The starting design is a 92-residue helical minibinder that lays its helices 1 and 3 against a helical stretch of Barstar, the barnase inhibitor, from Lysobacter.

Target sequence: MSADSHPLDLRDASQAGVYRVMCADVDPLLVLAADEDVTVHDIDLVGTDDKAGLIERIYNSLAFPDDWGRNWDALADGLNDLSWLGDAAPRLLVWRGMDDLHVDAPELEETLVGILEDTSASWADDDIAVWSLICLTRIPDEELDDATRH

Starting binder sequence: SNYYIEYYRILKATKELFKKIDKGEDKEELLEELEDLMKQIEDLIEELEEAIEDGDDDGSGDGDSSELKTILIWLERIYKILKRKKKKLEKQ

Here is the predicted structure of the unmutated complex.
Amino acid sequence: MSADSHPLDLRDASQAGVYRVMCADVDPLLVLAADEDVTVHDIDLVGTDDKAGLIERIYNSLAFPDDWGRNWDALADGLNDLSWLGDAAPRLLVWRGMDDLHVDAPELEETLVGILEDTSASWADDDIAVWSLICLTRIPDEELDDATRH
Amino acid sequence: SNYYIEYYRILKATKELFKKIDKGEDKEELLEELEDLMKQIEDLIEELEEAIEDGDDDGSGDGDSSELKTILIWLERIYKILKRKKKKLEKQ
């Protein structure tokens, strides 16, 4: 997703999905979210490396009810519900620390990304844009280039 | 590097200003904040355009010329949004 991708419409469910962006590029998207009245949720996963910790962070960040199940199926159900946050509405979920998760627990990261993709698709069936921005602290090409450009 | 600090400060200020507009805060105060912020954006755009020209000529380890161009594109977009909100507010 680049600044040149016009016309970007954060309320358009057909555009919503899971996107990897540099964390530096999240902030202009937050300005667009404010302009378009799209609620932003920050989910900070820094320091998590197991399933229980990961789910706990997500639940705390999205204010899941205390008695919600702590497993992948329950997480997926909750992300497709979110009714405790108010009426169904467009949302921008910003995921931090996924770089570390990719390195430290790649199977957990893969499972979570799949759930996020399914979440965006499910909400889009109801014509509601739910975006997941996975923010990267390093430029992926730079990381790959260090390994291969010699 | 100072460009990024000023850029992020502008983004935060813009987001906060949009919330004030949505809450219906005082029109004259909002117009002043809009004009001040738009001036700050104009100044940063000018600085970035100059920096991009110098970086393109220099070719130094400042390989972030594409990053500065991306910031410039976002600043121009935000400026247009602010201009539209200012015009709408003036008509109220």
């Amino acid at each position: 997703m680049s600044a040149d991708s016009h016309p970007l419409d954060l309320r358009d469910a057909s555009q919503a999905g899971v996107y990897r962006v540099m964390c530096a590029d999240v902030d202009p998207l937050l300005v667009l979210a404010a302009d378009e009245d799209v609620t932003v949720h920050d989910i900070d996963l820094v320091g998590t490396d197991d399933k229980a910790g990961l789910i706990e962070r997500i639940y705390n960040s999205l204010a899941f009810p205390d008695d919600w199940g702590r497993n992948w199926d329950a997480l997926a159900d909750g992300l497709n519900d979110l009714s405790w946050l108010g009426d169904a509405a467009p949302r921008l979920l910003v995921w931090r620390g996924m770089d570390d998760l990719h390195v430290d627990a790649p199977e957990l990261e893969e499972t979570l990304v799949g759930i996020l993709e399914d979440t965006s698709a499910s909400w889009a069936d109801d014509d509601i844009a739910v975006w997941s921005l996975i923010c990267l602290t390093r430029i992926p090409d730079e990381e790959l280039d260090d390994a291969t450009r010699h | 590097s100072n460009y990024y600090i000023e850029y992020y400060r502008i983004l935060k200020a813009t987001k906060e200003l949009f919330k004030k507009i949505d809450k219906g805060e005082d029109k004259e105060e909002l117009l002043e904040e809009l004009e001040d912020l738009m001036k700050q954006i104009e100044d940063l755009i000018e600085e970035l355009e100059e920096a991009i020209e110098d970086g393109d000529d220099d070719g130094s380890g400042d390989g972030d010329s594409s990053e500065l161009k991306t910031i410039l594109i976002w600043l121009e977009r935000i400026y247009k949004i602010l201009k539209r909100k200012k015009k709408k507010l003036e008509k109220q």

On binder helix 1, Y8 rests against target A24 and D27 and hydrogen-bonds to the A24 backbone. Binder L11 meets target D27, P28 and V31, while binder T14 lies against target V31, binder K15 against target L30, and binder F18 against target V31 and D35. On helix 3, W74 covers target P28, L29 and L32, and binder R77 leans on target L32 while hydrogen-bonding to the backbone of target L8. Binder R84 and K85 form salt bridges with target D35.

All structures and effects on binding described here are computed, not measured. Mutations are always in the binder, and each variant is made from and compared with the baseline, the best design up to that point.

The K15L variant is classified as affinity-enhancing in the prediction. The lysine on helix 1 lay against target L30, and the leucine reaches both L30 and V31. A branched, uncharged side chain probably suits this nonpolar patch better. The gain comes even though binder Y8 loses its hydrogen bond and binder L11 its contact with target V31. K15L enters the baseline.

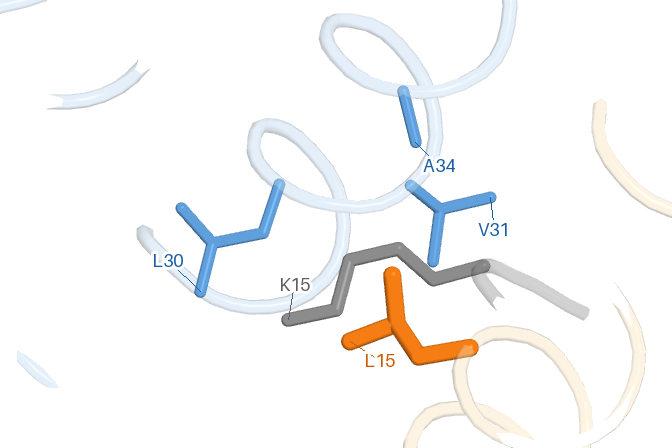
K15L beside target L30, V31 and A34, with the old side chain in gray, the new one in orange and target residues in blue. These views use one predicted model apiece and draw its polar contacts as dashes; only those that persist from model to model count as bonds in the text.

Given T70Y/R84K, predicted binding drops. On helix 3, T70 had no persistent contact with the target, and the tyrosine only grazes target D25. The lysine at 84 keeps the salt bridge that arginine made with target D35. Lysine may pair less well with the carboxylate, or the tyrosine may be poorly accommodated, but the contacts do not settle the cause. Neither mutation is kept.

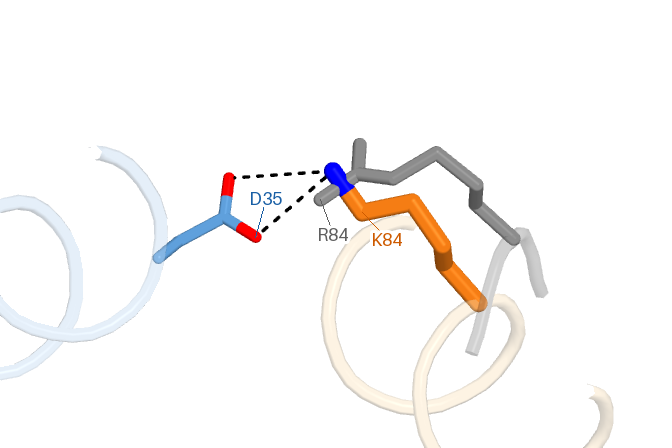
R84K with target D35.

The likely effect of D22K/G63E/S66Y is that modelled binding gets stronger. D22 on helix 1 had no regular partner, whereas the lysine forms a salt bridge with target D37, in the loop just past the target helix. Binder F18 also gains contact with target D35. Positions 63 and 66 on helix 3 stay out of the interface. Reversing a negative charge near an acidic stretch is the most plausible explanation, although it is not tested alone. All three mutations join the baseline.

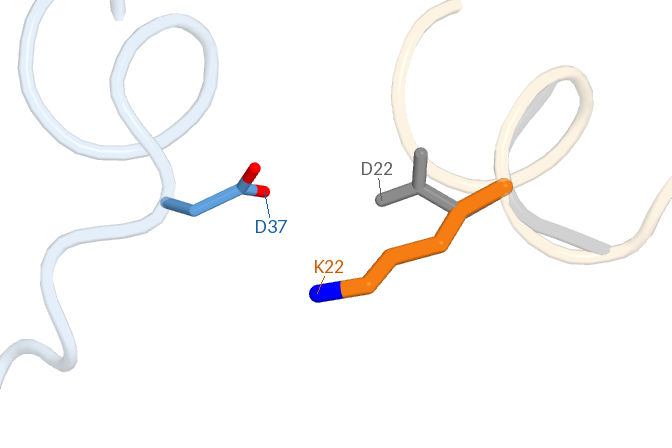
D22K with target D37, the old binder laid onto the new pose.

Y4H/E67N/I81H is predicted to be affinity-reducing. Positions 4 and 67 do not engage the target before or after. On helix 3, I81 rested against target D35, and the histidine hydrogen-bonds to that residue while touching target L32 and E36. The binder shifts, bringing its K85 against D35, but binder L15 parts from target L30, binder F18 from target A34, and binder R77 from the backbone of target L8. The new contacts apparently fail to repay these losses, and the baseline stands.

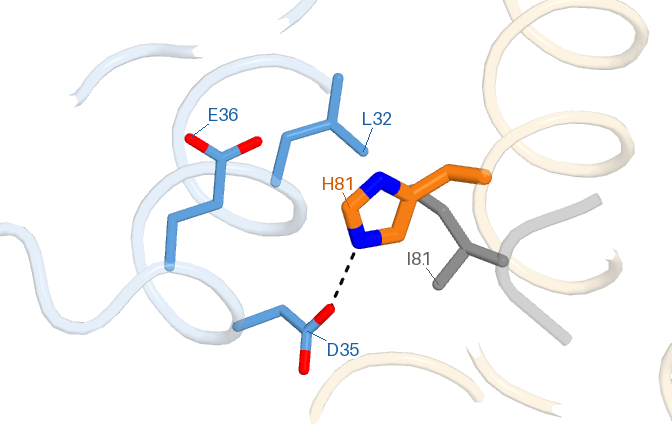
I81H among target L32, D35 and E36.

With L11Y, computed binding drops sharply. The baseline leucine on helix 1 sits against target D27, P28 and V31, while the variant cannot be placed reliably on the target. A reasonable inference is that this space fits a compact aliphatic side chain and has too little room for a rigid ring bearing a hydroxyl. Leucine is retained.

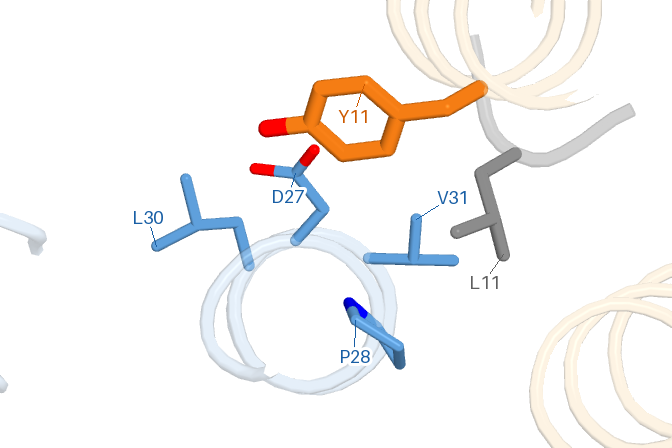
L11Y with target D27, P28, L30 and V31.

The expected effect of Y4F/L11F/K22F is much weaker binding. Y4 made no lasting contact, but L11 fitted against target D27, P28 and V31, and K22 paired with target D37. No dependable binding arrangement emerges for the variant. The result agrees with a ring being too bulky at position 11, even without a hydroxyl, though the removal of the charge at 22 or the change at 4 may contribute. The mutations are discarded.

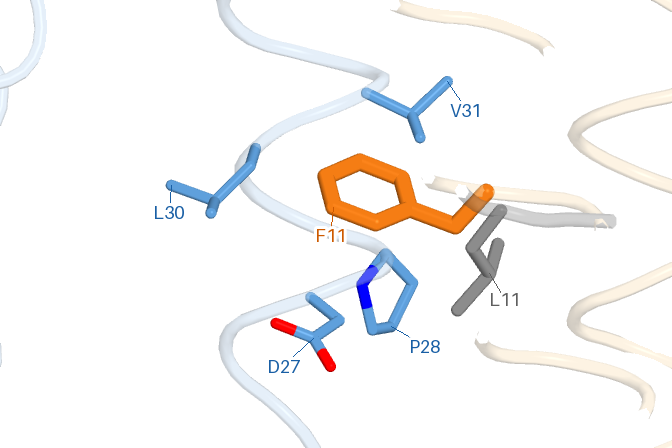
L11F with target D27, P28, L30 and V31, the variant laid onto the earlier design's pose.

T70Q is classified as affinity-neutral in the prediction. Neither threonine nor glutamine holds a contact with the target from this helix 3 position. The binder moves, however, and its K22 loses the salt bridge to target D37, which suggests that this pairing is dispensable in some arrangements. The baseline is unchanged.

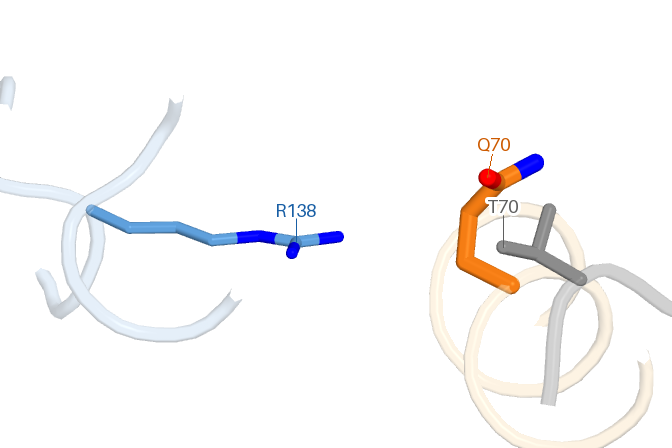
T70Q with target R138.

Given I81H alone, predicted binding falls steeply. The isoleucine lay against target D35, and with histidine the binder's position becomes uncertain. The hydrocarbon side chain seems to provide a fit that a flat, polar ring does not reproduce. This also makes histidine a likely contributor to the loss with Y4H/E67N/I81H, although it is unclear why that combination suffers less. Isoleucine stays.

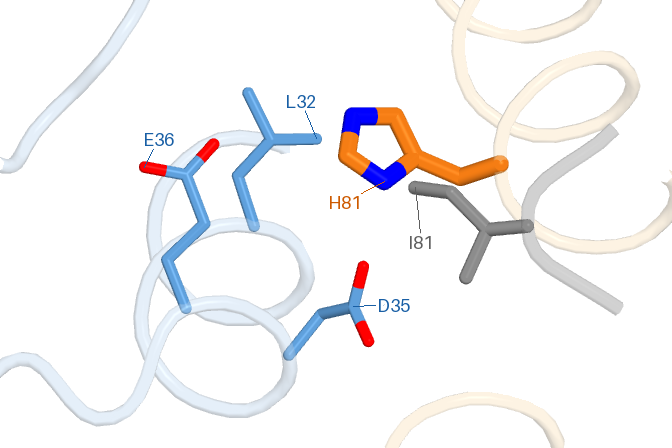
I81H beside target L32, D35 and E36.

The likely effect of F18H/K22R/I73P is that modelled binding gets far weaker. F18 spanned target V31, A34 and D35, whereas histidine keeps only A34. Arginine at 22 preserves the positive charge but does not maintain the salt bridge with target D37. Position 73 has no regular contact in either form, but proline lacks a backbone amide hydrogen and may distort helix 3. Any of these changes could be responsible, and none is carried forward.

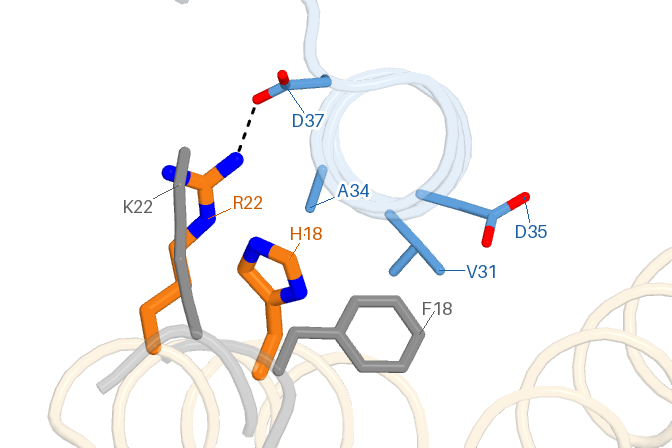
F18H and K22R with target V31, A34, D35 and D37.

R77Y/I78Q is computed to be strongly affinity-reducing. In the baseline, R77 hydrogen-bonds to the backbone of target L8 and lies along target L32, while binder I78 touches target V31. The variant has no trustworthy placement. Tyrosine probably cannot match the flexible reach of arginine, and glutamine would bring a polar amide to a nonpolar surface, but the two effects are not separated. Both original residues remain.

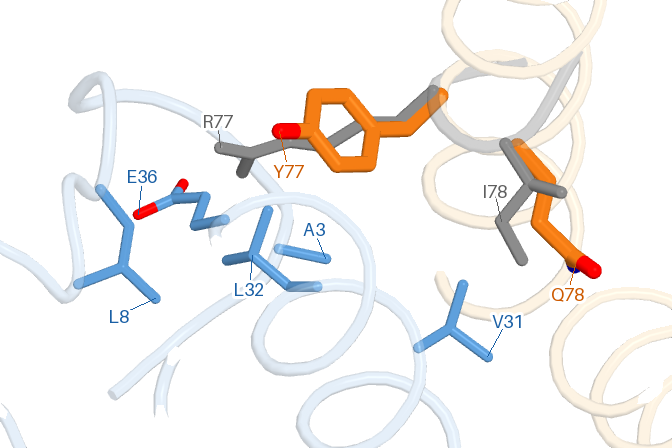
R77Y and I78Q with target A3, L8, V31, L32 and E36, the variant laid onto the earlier design's pose.

With Y8F, predicted binding stays about level. In the current baseline, this helix 1 tyrosine again hydrogen-bonds to the backbone of target A24. Phenylalanine gives up that bond but still rests against target A24 and D27, so the ring appears to matter more than its hydroxyl. The baseline keeps tyrosine.

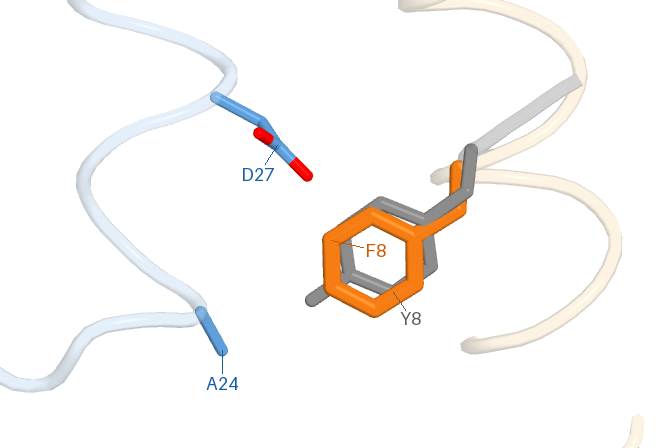
Y8F with target A24 and D27.

The expected effect of F18L/K22E is weaker binding. Where phenylalanine covered target V31, A34 and D35, leucine only brushes V31 and A34. Glutamate at 22 loses the salt bridge with target D37, and the binder changes position. Repulsion from the target's acidic stretch is a plausible cause, but this variant alone cannot distinguish it from the smaller side chain at 18. The pair is not adopted.

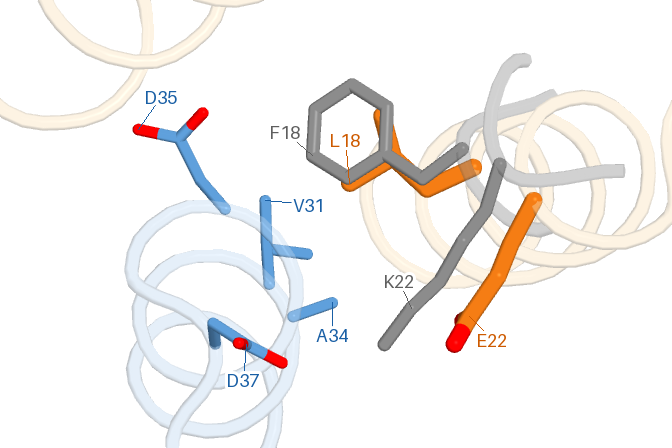
F18L and K22E with target V31, A34, D35 and D37.

I5Y/K69T/I73F is predicted to be affinity-neutral. Position 5 on helix 1 and positions 69 and 73 on helix 3 make no sustained contact with the target, with either the old or the new side chains. The binder sits somewhat differently, but the added rings evidently find nothing to hold. The baseline remains as it was.

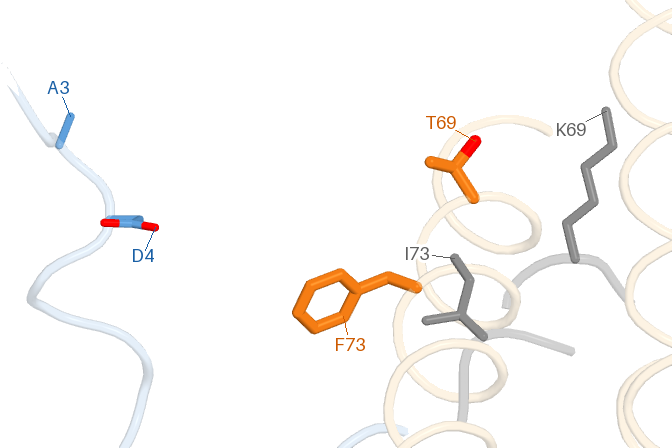
I73F and K69T with target A3 and D4.

Given F18R/W74L, computed binding drops by a large margin. F18 lay across target V31, A34 and D35, and binder W74 covered target P28 and L29; the variant's placement is too uncertain to assign contacts. Arginine brings a charge to a partly nonpolar site, and leucine offers much less surface than tryptophan for covering a proline and its neighbor. Either could account for the loss, and neither is kept.

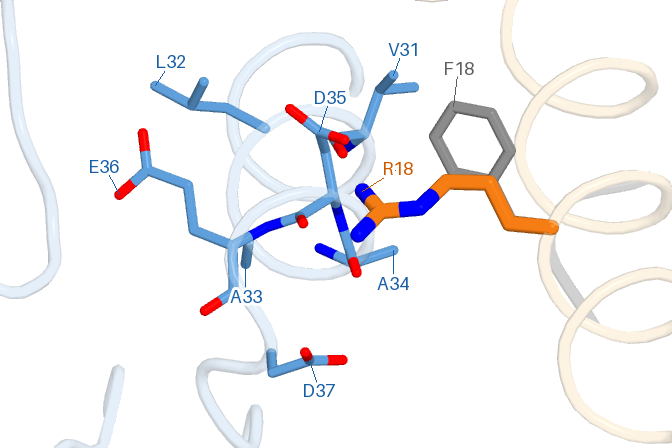
F18R with target residues V31 through D37, the variant laid onto the earlier design's pose.

The likely effect of F18L alone is that modelled binding gets stronger. Leucine keeps the contacts with target A34 and D35 and gives up the one with V31. The contacts do not by themselves explain the gain, though a smaller nonpolar side chain may let the helices settle together more easily. The contrast with F18L/K22E points to glutamate as the harmful member of that pair. F18L enters the baseline.

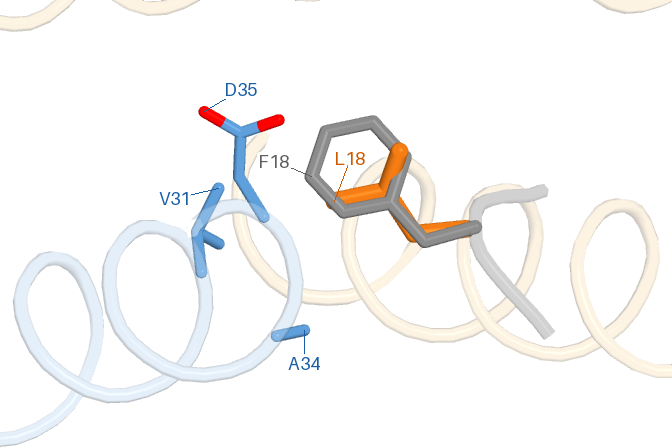
F18L with target V31, A34 and D35.

T70Q/K85R is classified as affinity-enhancing in the prediction. Position 70 still has no consistent partner. At 85 on helix 3, arginine keeps the salt bridge that lysine made with target D35 and adds a hydrogen bond to the D35 backbone, as its broad guanidinium group is well suited to do. Since T70Q was neutral on an earlier baseline, K85R is the more probable source of the gain, although it is not tested alone. Both are carried forward.

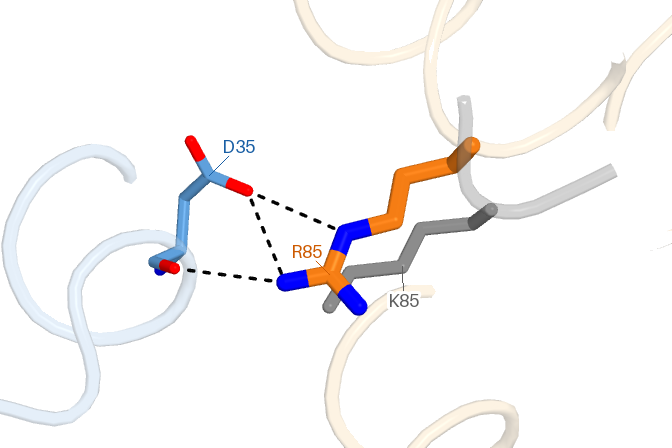
K85R with target D35.

With D62K/I73F, predicted binding drops sharply. Position 62, in a binder loop, engages the target in neither form. Phenylalanine at 73 reaches target A3, where isoleucine had no regular contact. These contacts do not explain the loss. I73F was tolerated in an earlier combination, so the charge reversal in the loop or the different background may be involved. The baseline stands.

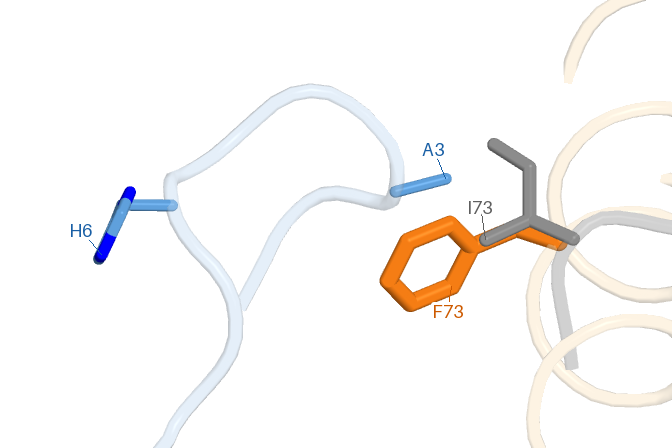
I73F with target A3 and H6.

The best design overall carries K15L/F18L/D22K/G63E/S66Y/T70Q/K85R. It is predicted to bind far better than the starting design, and its interface is modelled with confidence.

Final binder sequence: SNYYIEYYRILKATLELLKKIKKGEDKEELLEELEDLMKQIEDLIEELEEAIEDGDDDGSGDEDSYELKQILIWLERIYKILKRRKKKLEKQ

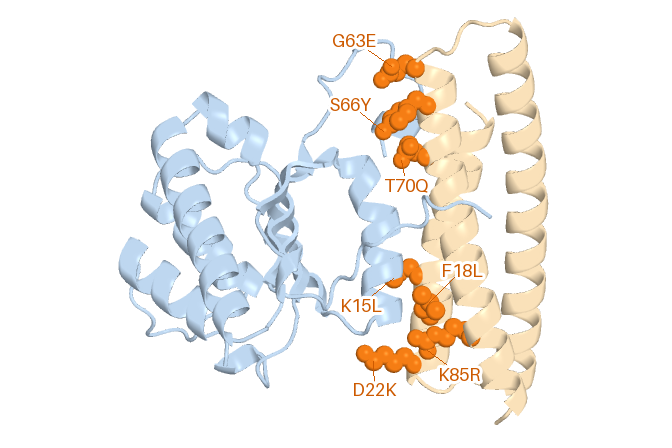
The whole final complex, with the target in pale blue, the binder in pale orange and the side chains that differ from the start as orange spheres.

Against this target, the predictions favor a binder that covers the largely nonpolar surface from target A24 to A34 and brings positive charge to target D35 and D37. On binder helix 1, this means a ring at 8, with or without a hydroxyl, and leucines at 11, 15 and 18. Binder T14, never varied, lies against target V31. Lysine at binder position 22 reaches target D37 and is preferred to glutamate, although the salt bridge itself is not always needed.

On binder helix 3, the favored design keeps W74 over target P28 and L29, R77 against target L32 and the L8 backbone, and isoleucines at 78 and 81. Arginines at binder 84 and 85 pair with target D35. Of these positions, only 81 is tested alone, so the other preferences are less certain.

The predictions disfavor aromatic bulk at binder position 11, histidine at 81 and negative charge at 22. On the weaker evidence of combined mutations, they also disfavor polar or charged residues at 18, replacement of W74, R77 or I78, and proline within helix 3.